# Exploring a minibinder for a LytTR family domain

The starting design is a 93-residue helical minibinder that lies across a helix and neighbouring strands of its target, a LytTR family transcriptional regulator DNA-binding domain-containing protein from Lactococcus.

Target sequence: MASDADTEVREMIKKVLLYCFTNELNIVEISGYPISIDSLLYIEADKTHRNYLRAITKGNECLVRGTISDVKKKIPNLLALGRGLLVDTNKIRRIEEDGLTLCFVQSLKKIKAPKVCKKELKELKKHSKRIK

Starting design: MSEFQKKVKEFLDEVHAEIIKKIKKKRPQISEKNLDNMLEEFGIRKLFKEEGKNPDKMSAKEVLEMIASLIENGDLPATEEIKKEMLELLKKQ

Modelled complex:
Amino acid sequence: MASDADTEVREMIKKVLLYCFTNELNIVEISGYPISIDSLLYIEADKTHRNYLRAITKGNECLVRGTISDVKKKIPNLLALGRGLLVDTNKIRRIEEDGLTLCFVQSLKKIKAPKVCKKELKELKKHSKRIK
Amino acid sequence: MSEFQKKVKEFLDEVHAEIIKKIKKKRPQISEKNLDNMLEEFGIRKLFKEEGKNPDKMSAKEVLEMIASLIENGDLPATEEIKKEMLELLKKQ
Repeated sequence: MASDADTEVREMIKKVLLYCFTNELNIVEISGYPISIDSLLYIEADKTHRNYLRAITKGNECLVRGTISDVKKKIPNLLALGRGLLVDTNKIRRIEEDGLTLCFVQSLKKIKAPKVCKKELKELKKHSKRIK
Repeated sequence: MSEFQKKVKEFLDEVHAEIIKKIKKKRPQISEKNLDNMLEEFGIRKLFKEEGKNPDKMSAKEVLEMIASLIENGDLPATEEIKKEMLELLKKQ
């Protein structure tokens, strides 16, 4: 039998989870597919399918129809790295010694940015106490 | 699975359904299938799994403590009011 304290804890869990997952600012649609901004790490152009994108999250990846330009309009806080990559810089944990490979919080996923982005990523790391 | 663990699982399933209901009410054009896929990909069970935990097998207090940790790490958003209420409740436990 659940106690009154256990009931309070469950009600708090419910309150927090409803806030976290129903906040409209945290969900965006790309071609009818809902993506959680809180879980999104990066989006890259699919190399084999024109007008398709790979949306990479902490736990999965999704192939969605759209362009980098469309996504940047909908999620303007994403950093453009070259023509085919958008990254959530709040999710970057570390940049590897090559100055280009991005490692993300709470994920084993990595992405190597184009070589032309090396200076920009150096500046990003320099101005962040969080990115190692 | 113990009777206690079944109750936590049932509770989390109910919260999952309520999240879908609230999103559908606000954005009825998004299919339930796509919302269910979104929550499977981004939801609390996935976040716990990435930490090596299964919330269906944890006590309610343990689940709330992990949620607090995820909020502190920036993996889940919360207002300052929510953070304060949650921490006060955890102290009481």

Binder helices 1 and 4 cover a hydrophobic stripe of the target helix, including I13, L17 and F21. Helix 5 meets target M12 and Y19, while helix 2 reaches the strands around target P34. All structures and binding effects here, however believable, are computed rather than measured.

Every mutation is in the binder. Each candidate is built from and compared with the running best, initially the starting design.

## Candidate 1

Problem: What does E18->R + F42->E do?

Solution: It is predicted to diminish binding greatly, and no reliable pose emerges. Binder E18 originally forms a salt bridge with target K14, which arginine would probably repel. F42 rests on target T57, so a charge there could also contribute.

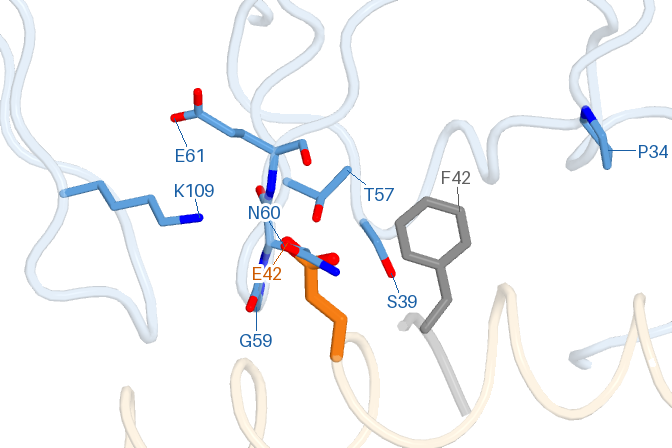
F42->E overlaid on the earlier pose near target P34, S39 and T57, with the old side chain gray, the new orange and target residues blue. These views use one predicted model apiece and draw its polar contacts as dashes; the text goes by what most predictions agree on, which may be fewer bonds.

## Candidate 2

Problem: How does V63->A + K92->H fare?

Solution: The pair is predicted to diminish binding sharply, leaving the binder's placement uncertain. Alanine likely shortens V63's reach to target I13, and mostly neutral histidine is a poor substitute for K92 in its salt bridge to target E8. Either could be responsible.

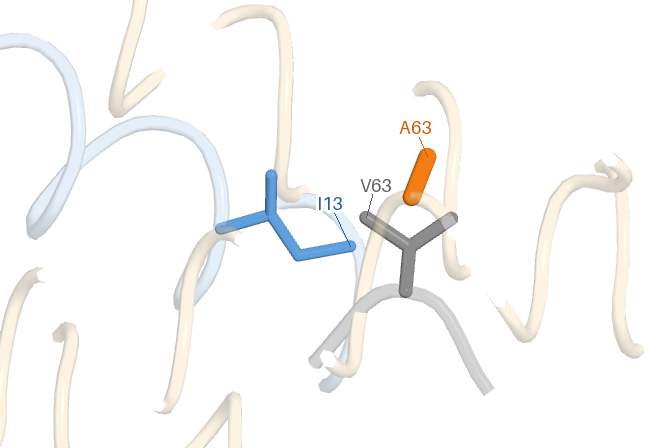
V63->A overlaid on the earlier pose beside target I13.

## Candidate 3

Problem: What follows from I44->A?

Solution: Predicted binding diminishes greatly, with no dependable complex. Binder I44 sits against target L17, and trimming it to a methyl group plausibly leaves a cavity in the hydrophobic interface.

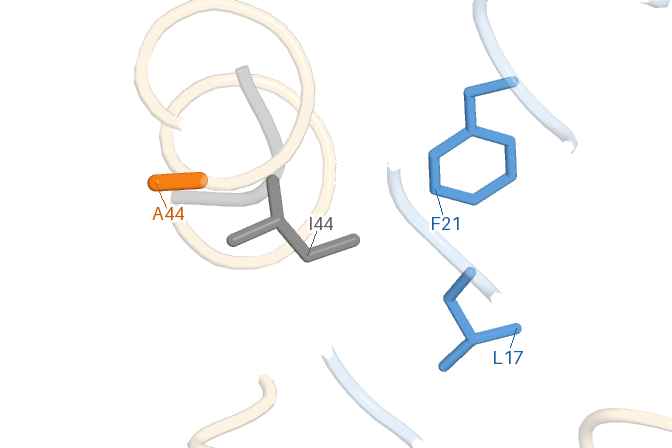
I44->A beside target L17 and F21.

## Candidate 4

Problem: What about L39->F + A78->S?

Solution: This candidate is predicted to diminish binding, and its pose is unreliable. Binder L39 lies against target F21, whereas A78 only grazes target Y19. Crowding by the new ring is possible, but neither mutation is tested alone.

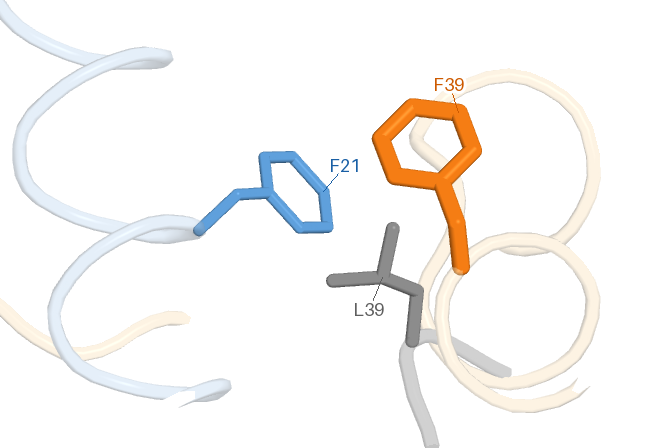
L39->F beside target F21.

## Candidate 5

Problem: How does F42->N + L47->R compare?

Solution: It is predicted to boost binding and becomes the running best. Position 42 leaves target T57 to contact target S36 and hydrogen-bond with S39, suggesting that an amide suits these serines. R47 skims target F21, as leucine does, and also target D38. Binder K92 loses its salt bridge to target E8. Credit belongs to the pair.

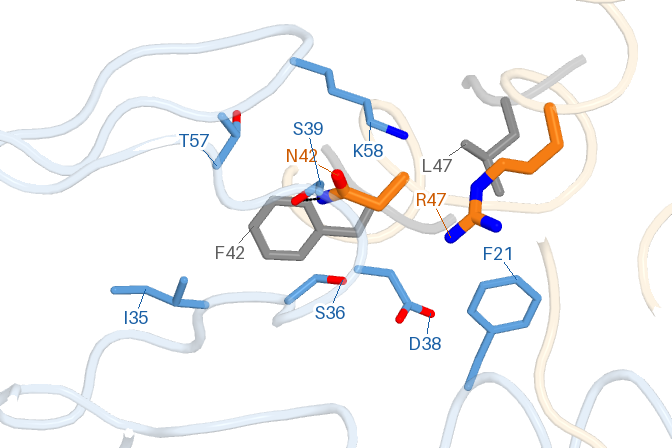
F42->N + L47->R near target F21, S36, D38 and S39.

## Candidate 6

Problem: What is the effect of N34->M?

Solution: Binding is predicted to stay about level, so N34 remains. Methionine keeps the contact with target P34 but drops Y33. Elsewhere, binder A60 gains target V9 while other contacts lapse, including binder I23 with target I27.

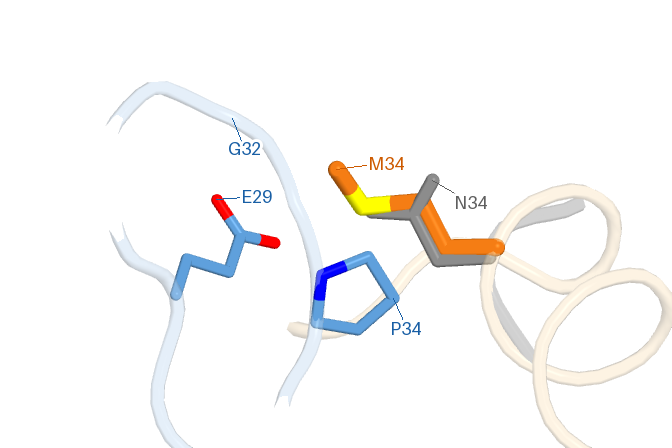
N34->M near target E29, G32 and P34, with the old binder overlaid on the new pose.

## Candidate 7

Problem: What happens with F11->E + E41->P?

Solution: Together they are predicted to diminish binding severely, and no trustworthy pose remains. Glutamate removes the ring that covers target R10, I13 and K14. Proline replaces a side chain touching target N60 and may also distort binder helix 2.

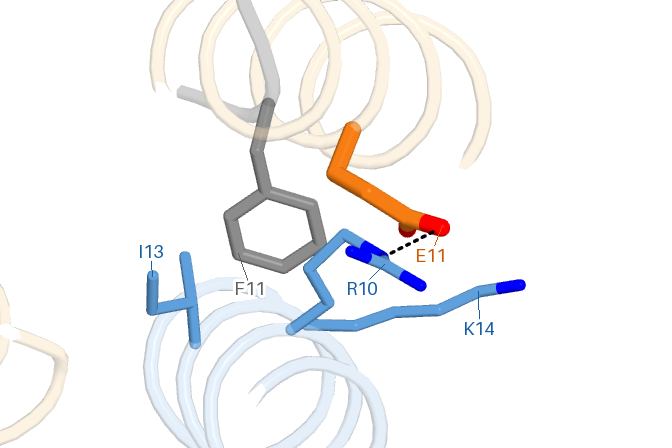
F11->E beside target R10, I13 and K14.

## Candidate 8

Problem: How does V63->F turn out?

Solution: Modelled binding diminishes greatly, with no clear docking position. Valine fits against target I13, and a rigid aromatic ring is probably too large for that space.

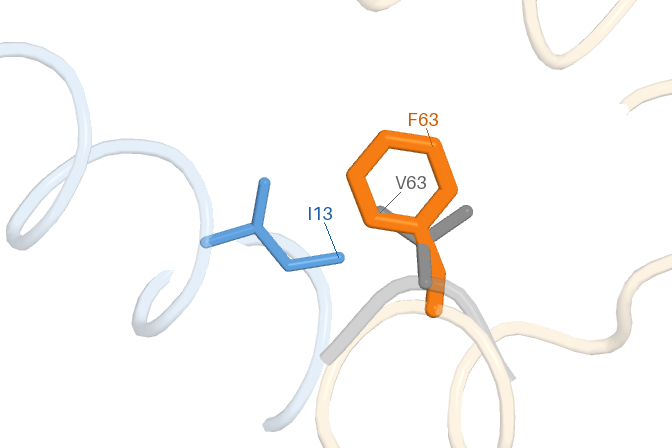
V63->F overlaid on the earlier pose beside target I13.

## Candidate 9

Problem: What does F11->K do?

Solution: It is predicted to diminish binding sharply, leaving the pose unresolved. With either charge now faring badly here, the likely need is for phenylalanine's broad nonpolar face against target I13 and the carbon stems of R10 and K14.

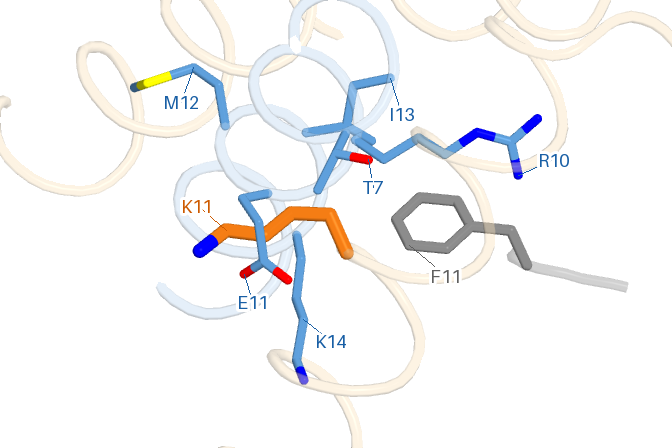
F11->K overlaid on the earlier pose near target R10, I13 and K14.

## Candidate 10

Problem: What comes of M38->F?

Solution: This mutation is predicted to boost binding and is carried forward. In the running best, methionine contacts only target I27, whereas phenylalanine also spans P34, I35 and S36. The flat ring appears to cover the strand surface more fully. Other contacts shift too, with binder K26 gaining a salt bridge to target E24.

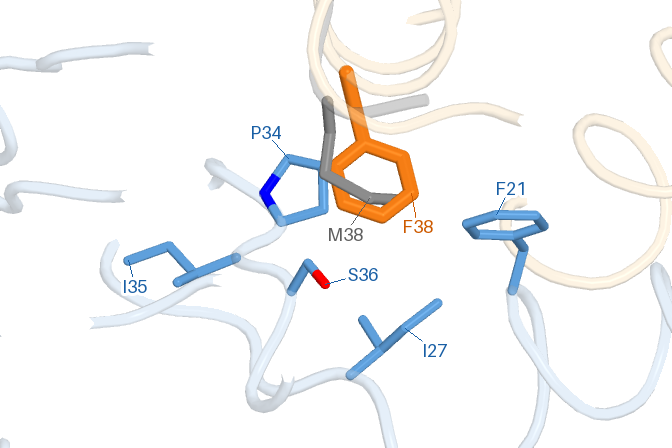
M38->F against target I27, P34, I35 and S36.

## Candidate 11

Problem: How does I44->F fare?

Solution: Predicted binding gets a boost, making this the running best. The ring retains target L17 and adds F21, although the salt bridge from binder K26 to target E24 lapses. Taken with the alanine result, this suggests a site that rewards hydrophobic bulk.

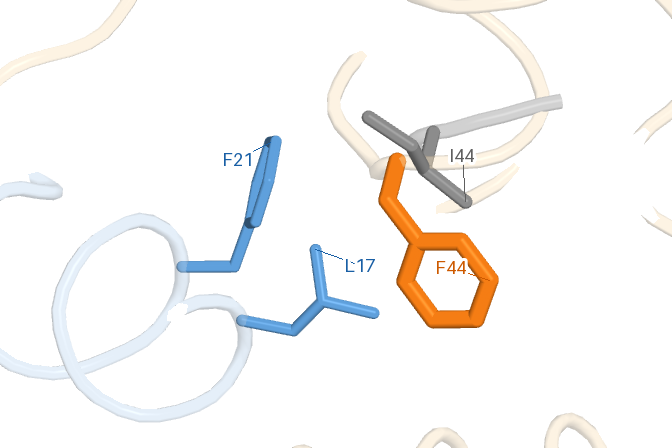
I44->F beside target L17 and F21.

## Candidate 12

Problem: What results from F38->M + T79->D?

Solution: The combination is predicted to diminish binding. Methionine holds target I27 and P34 but gives up I35 and S36, consistent with the ring's earlier advantage. Aspartate also loosens threonine's contact with target Y19, so both mutations may contribute.

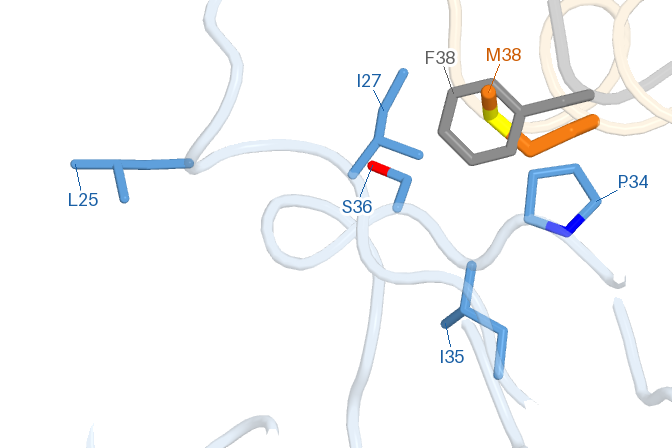
F38->M near target I27, P34, I35 and S36.

## Candidate 13

Problem: What about R27->F + E85->F?

Solution: These mutations are predicted to diminish binding. Binder F27 touches target I27 and E29 but cannot supply arginine's hydrogen bond to the target I27 backbone. F85 loses both glutamate's salt bridge to target K15 and its packing with M12. Added rings apparently do not repay the lost polar interactions.

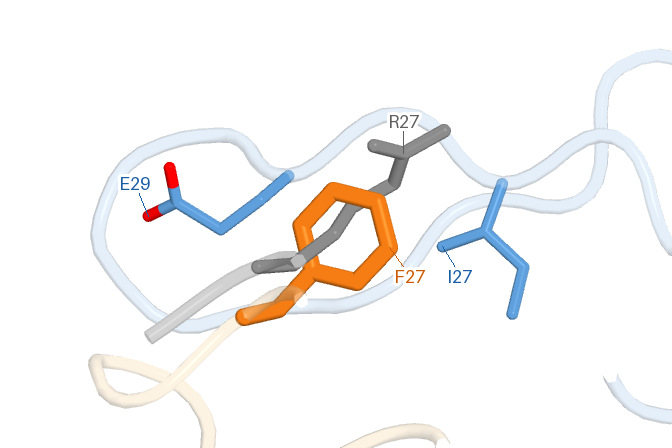
R27->F beside target I27 and E29.

## Candidate 14

Problem: How does F38->R + I71->L compare?

Solution: Computed binding diminishes greatly. Arginine merely brushes target P34 and S36, where phenylalanine packs broadly, and nearby binder I30 and N34 lose contacts too. Position 71 stays marginal, near target V16. Lost strand coverage seems the likelier cause, though the mutations are not separated.

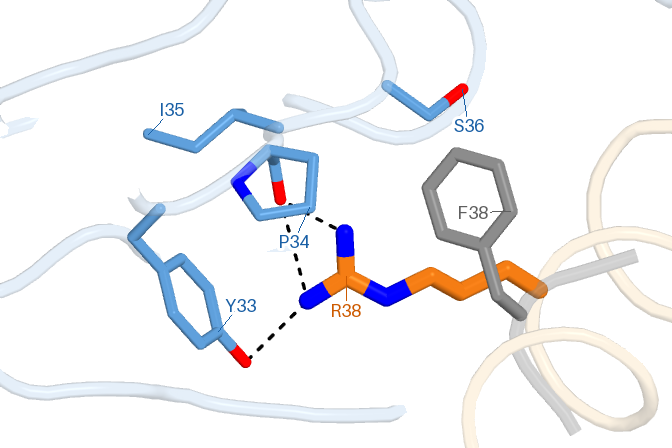
F38->R near target Y33, P34, I35 and S36, with the old binder overlaid on the new pose.

## Candidate 15

Problem: What follows from M66->Q?

Solution: Binding is predicted to be essentially unchanged, and the running best keeps M66. Neither side chain makes lasting contact with the target, which probably explains the indifference.

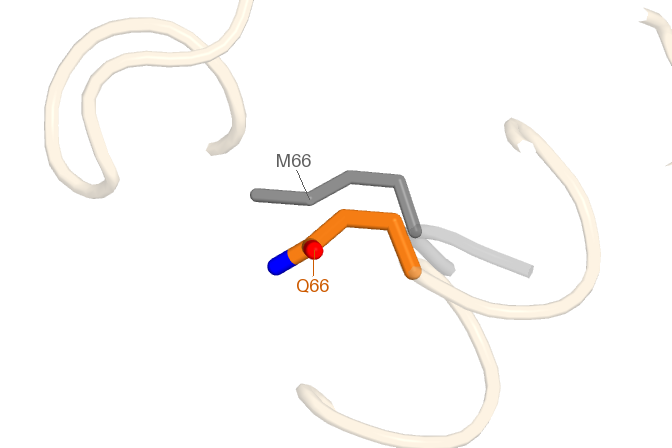
M66->Q, with no target residue close enough to draw.

## Candidate 16

Problem: What happens with K22->N + N34->D?

Solution: The pair is predicted to boost binding and joins the running best. Binder N22 keeps target T22 but releases L18. D34 retains target Y33, adds P34 and loses asparagine's hydrogen bond to the target G32 backbone. A new salt bridge from binder R27 to target E29 may help, but the contacts do not clearly explain the gain.

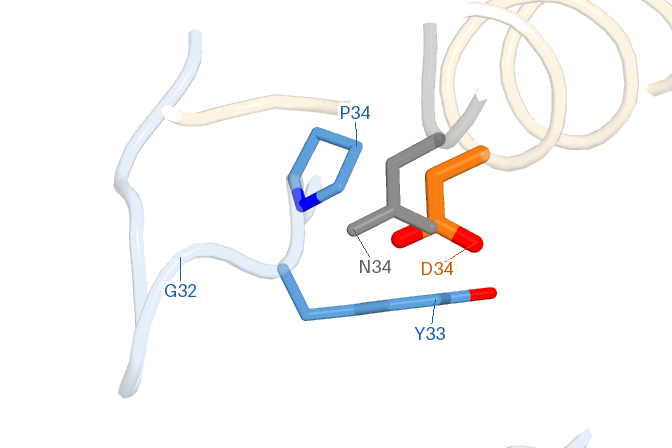
N34->D beside target G32, Y33 and P34.

## Candidate 17

Problem: What is the effect of K26->Y?

Solution: It is predicted to diminish binding greatly. Lysine only grazes target T22 and N23, and tyrosine finds no stable partner. Binder E18 also loses its salt bridge to target K14, but the local contacts hardly account for so large a drop.

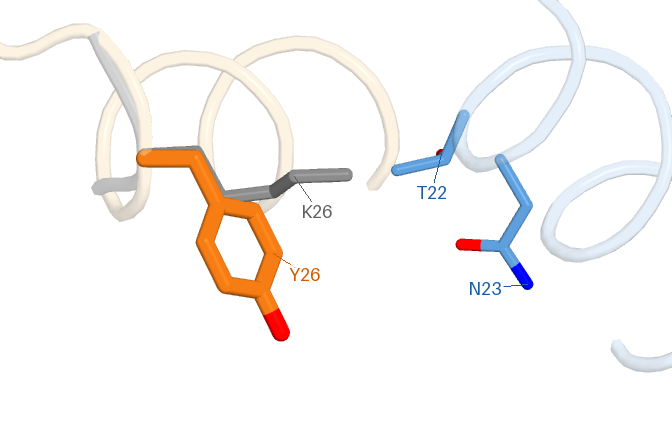
K26->Y near target T22 and N23.

## Candidate 18

Problem: How does F11->P + E85->L turn out?

Solution: Predicted binding diminishes. Proline keeps target R10 and K14 but misses I13, and may strain binder helix 1. Leucine preserves packing with target M12 but cannot form glutamate's salt bridge to K15. Either loss could matter.

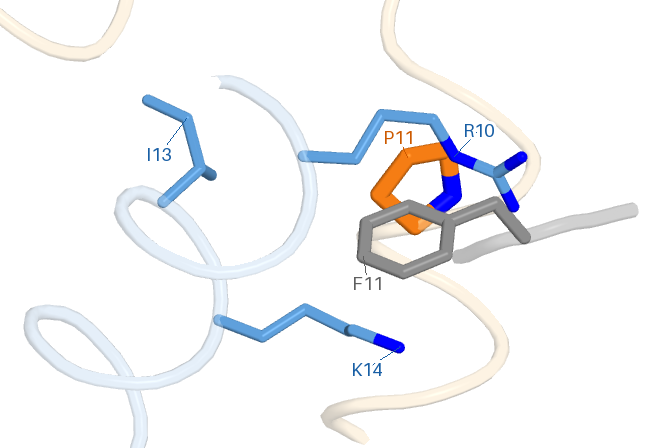
F11->P beside target R10, I13 and K14.

## Candidate 19

Problem: What does Q29->V do?

Solution: It is predicted to diminish binding sharply, with no credible pose. Glutamine only skims target E29 and G32, so contacts offer little explanation. Branched valine might disfavor the shape of this binder loop.

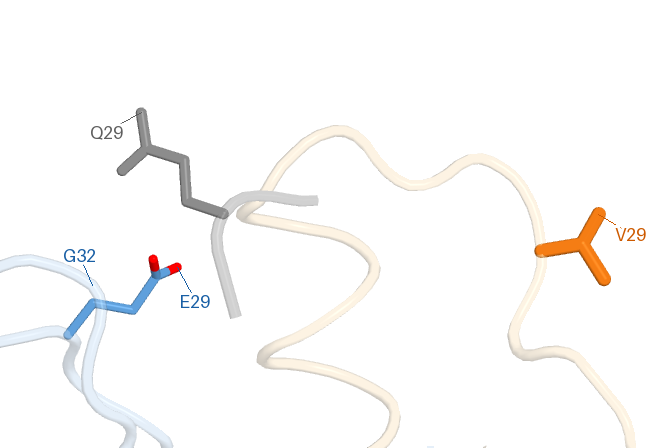
Q29->V overlaid on the earlier pose near target E29 and G32.

## What does this target want from a binder?

The overall best is candidate 16, carrying K22->N + N34->D + M38->F + F42->N + I44->F + L47->R. Together these are predicted to boost binding greatly over the start, with a confidently modelled interface.

Final design: MSEFQKKVKEFLDEVHAEIIKNIKKKRPQISEKDLDNFLEENGFRKRFKEEGKNPDKMSAKEVLEMIASLIENGDLPATEEIKKEMLELLKKQ

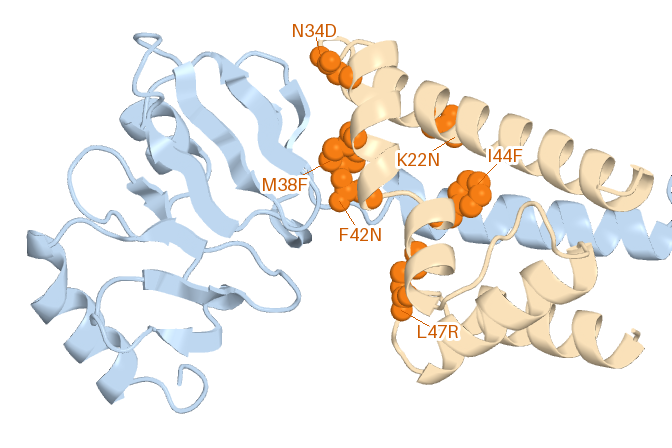
The final complex, with the target pale blue, the binder pale orange and side chains that differ from the start as orange spheres.

The predictions favor hydrophobic coverage sized to each site. Aromatic rings suit binder position 11 over target I13, position 44 over target L17 and F21, and position 38 across target I27 and P34 to S36. Compact valine suits position 63, while binder L64, I67, I82 and L89 extend the cover along the target helix.

Around this core, the favored design pairs binder E18, R27, E85 and K92 with target K14, E29, K15 and E8, respectively. It also places a small polar side chain, binder N42, by the target's serines, finally hydrogen-bonding to S36, though that mutation is never tested alone.

The predictions argue against charge at binder position 11, shrinking 44, a ring at 63, and probably charge at 38 or removing salt bridges. They also favor keeping binder K26 and Q29, where sparse contact does not mean freedom to mutate.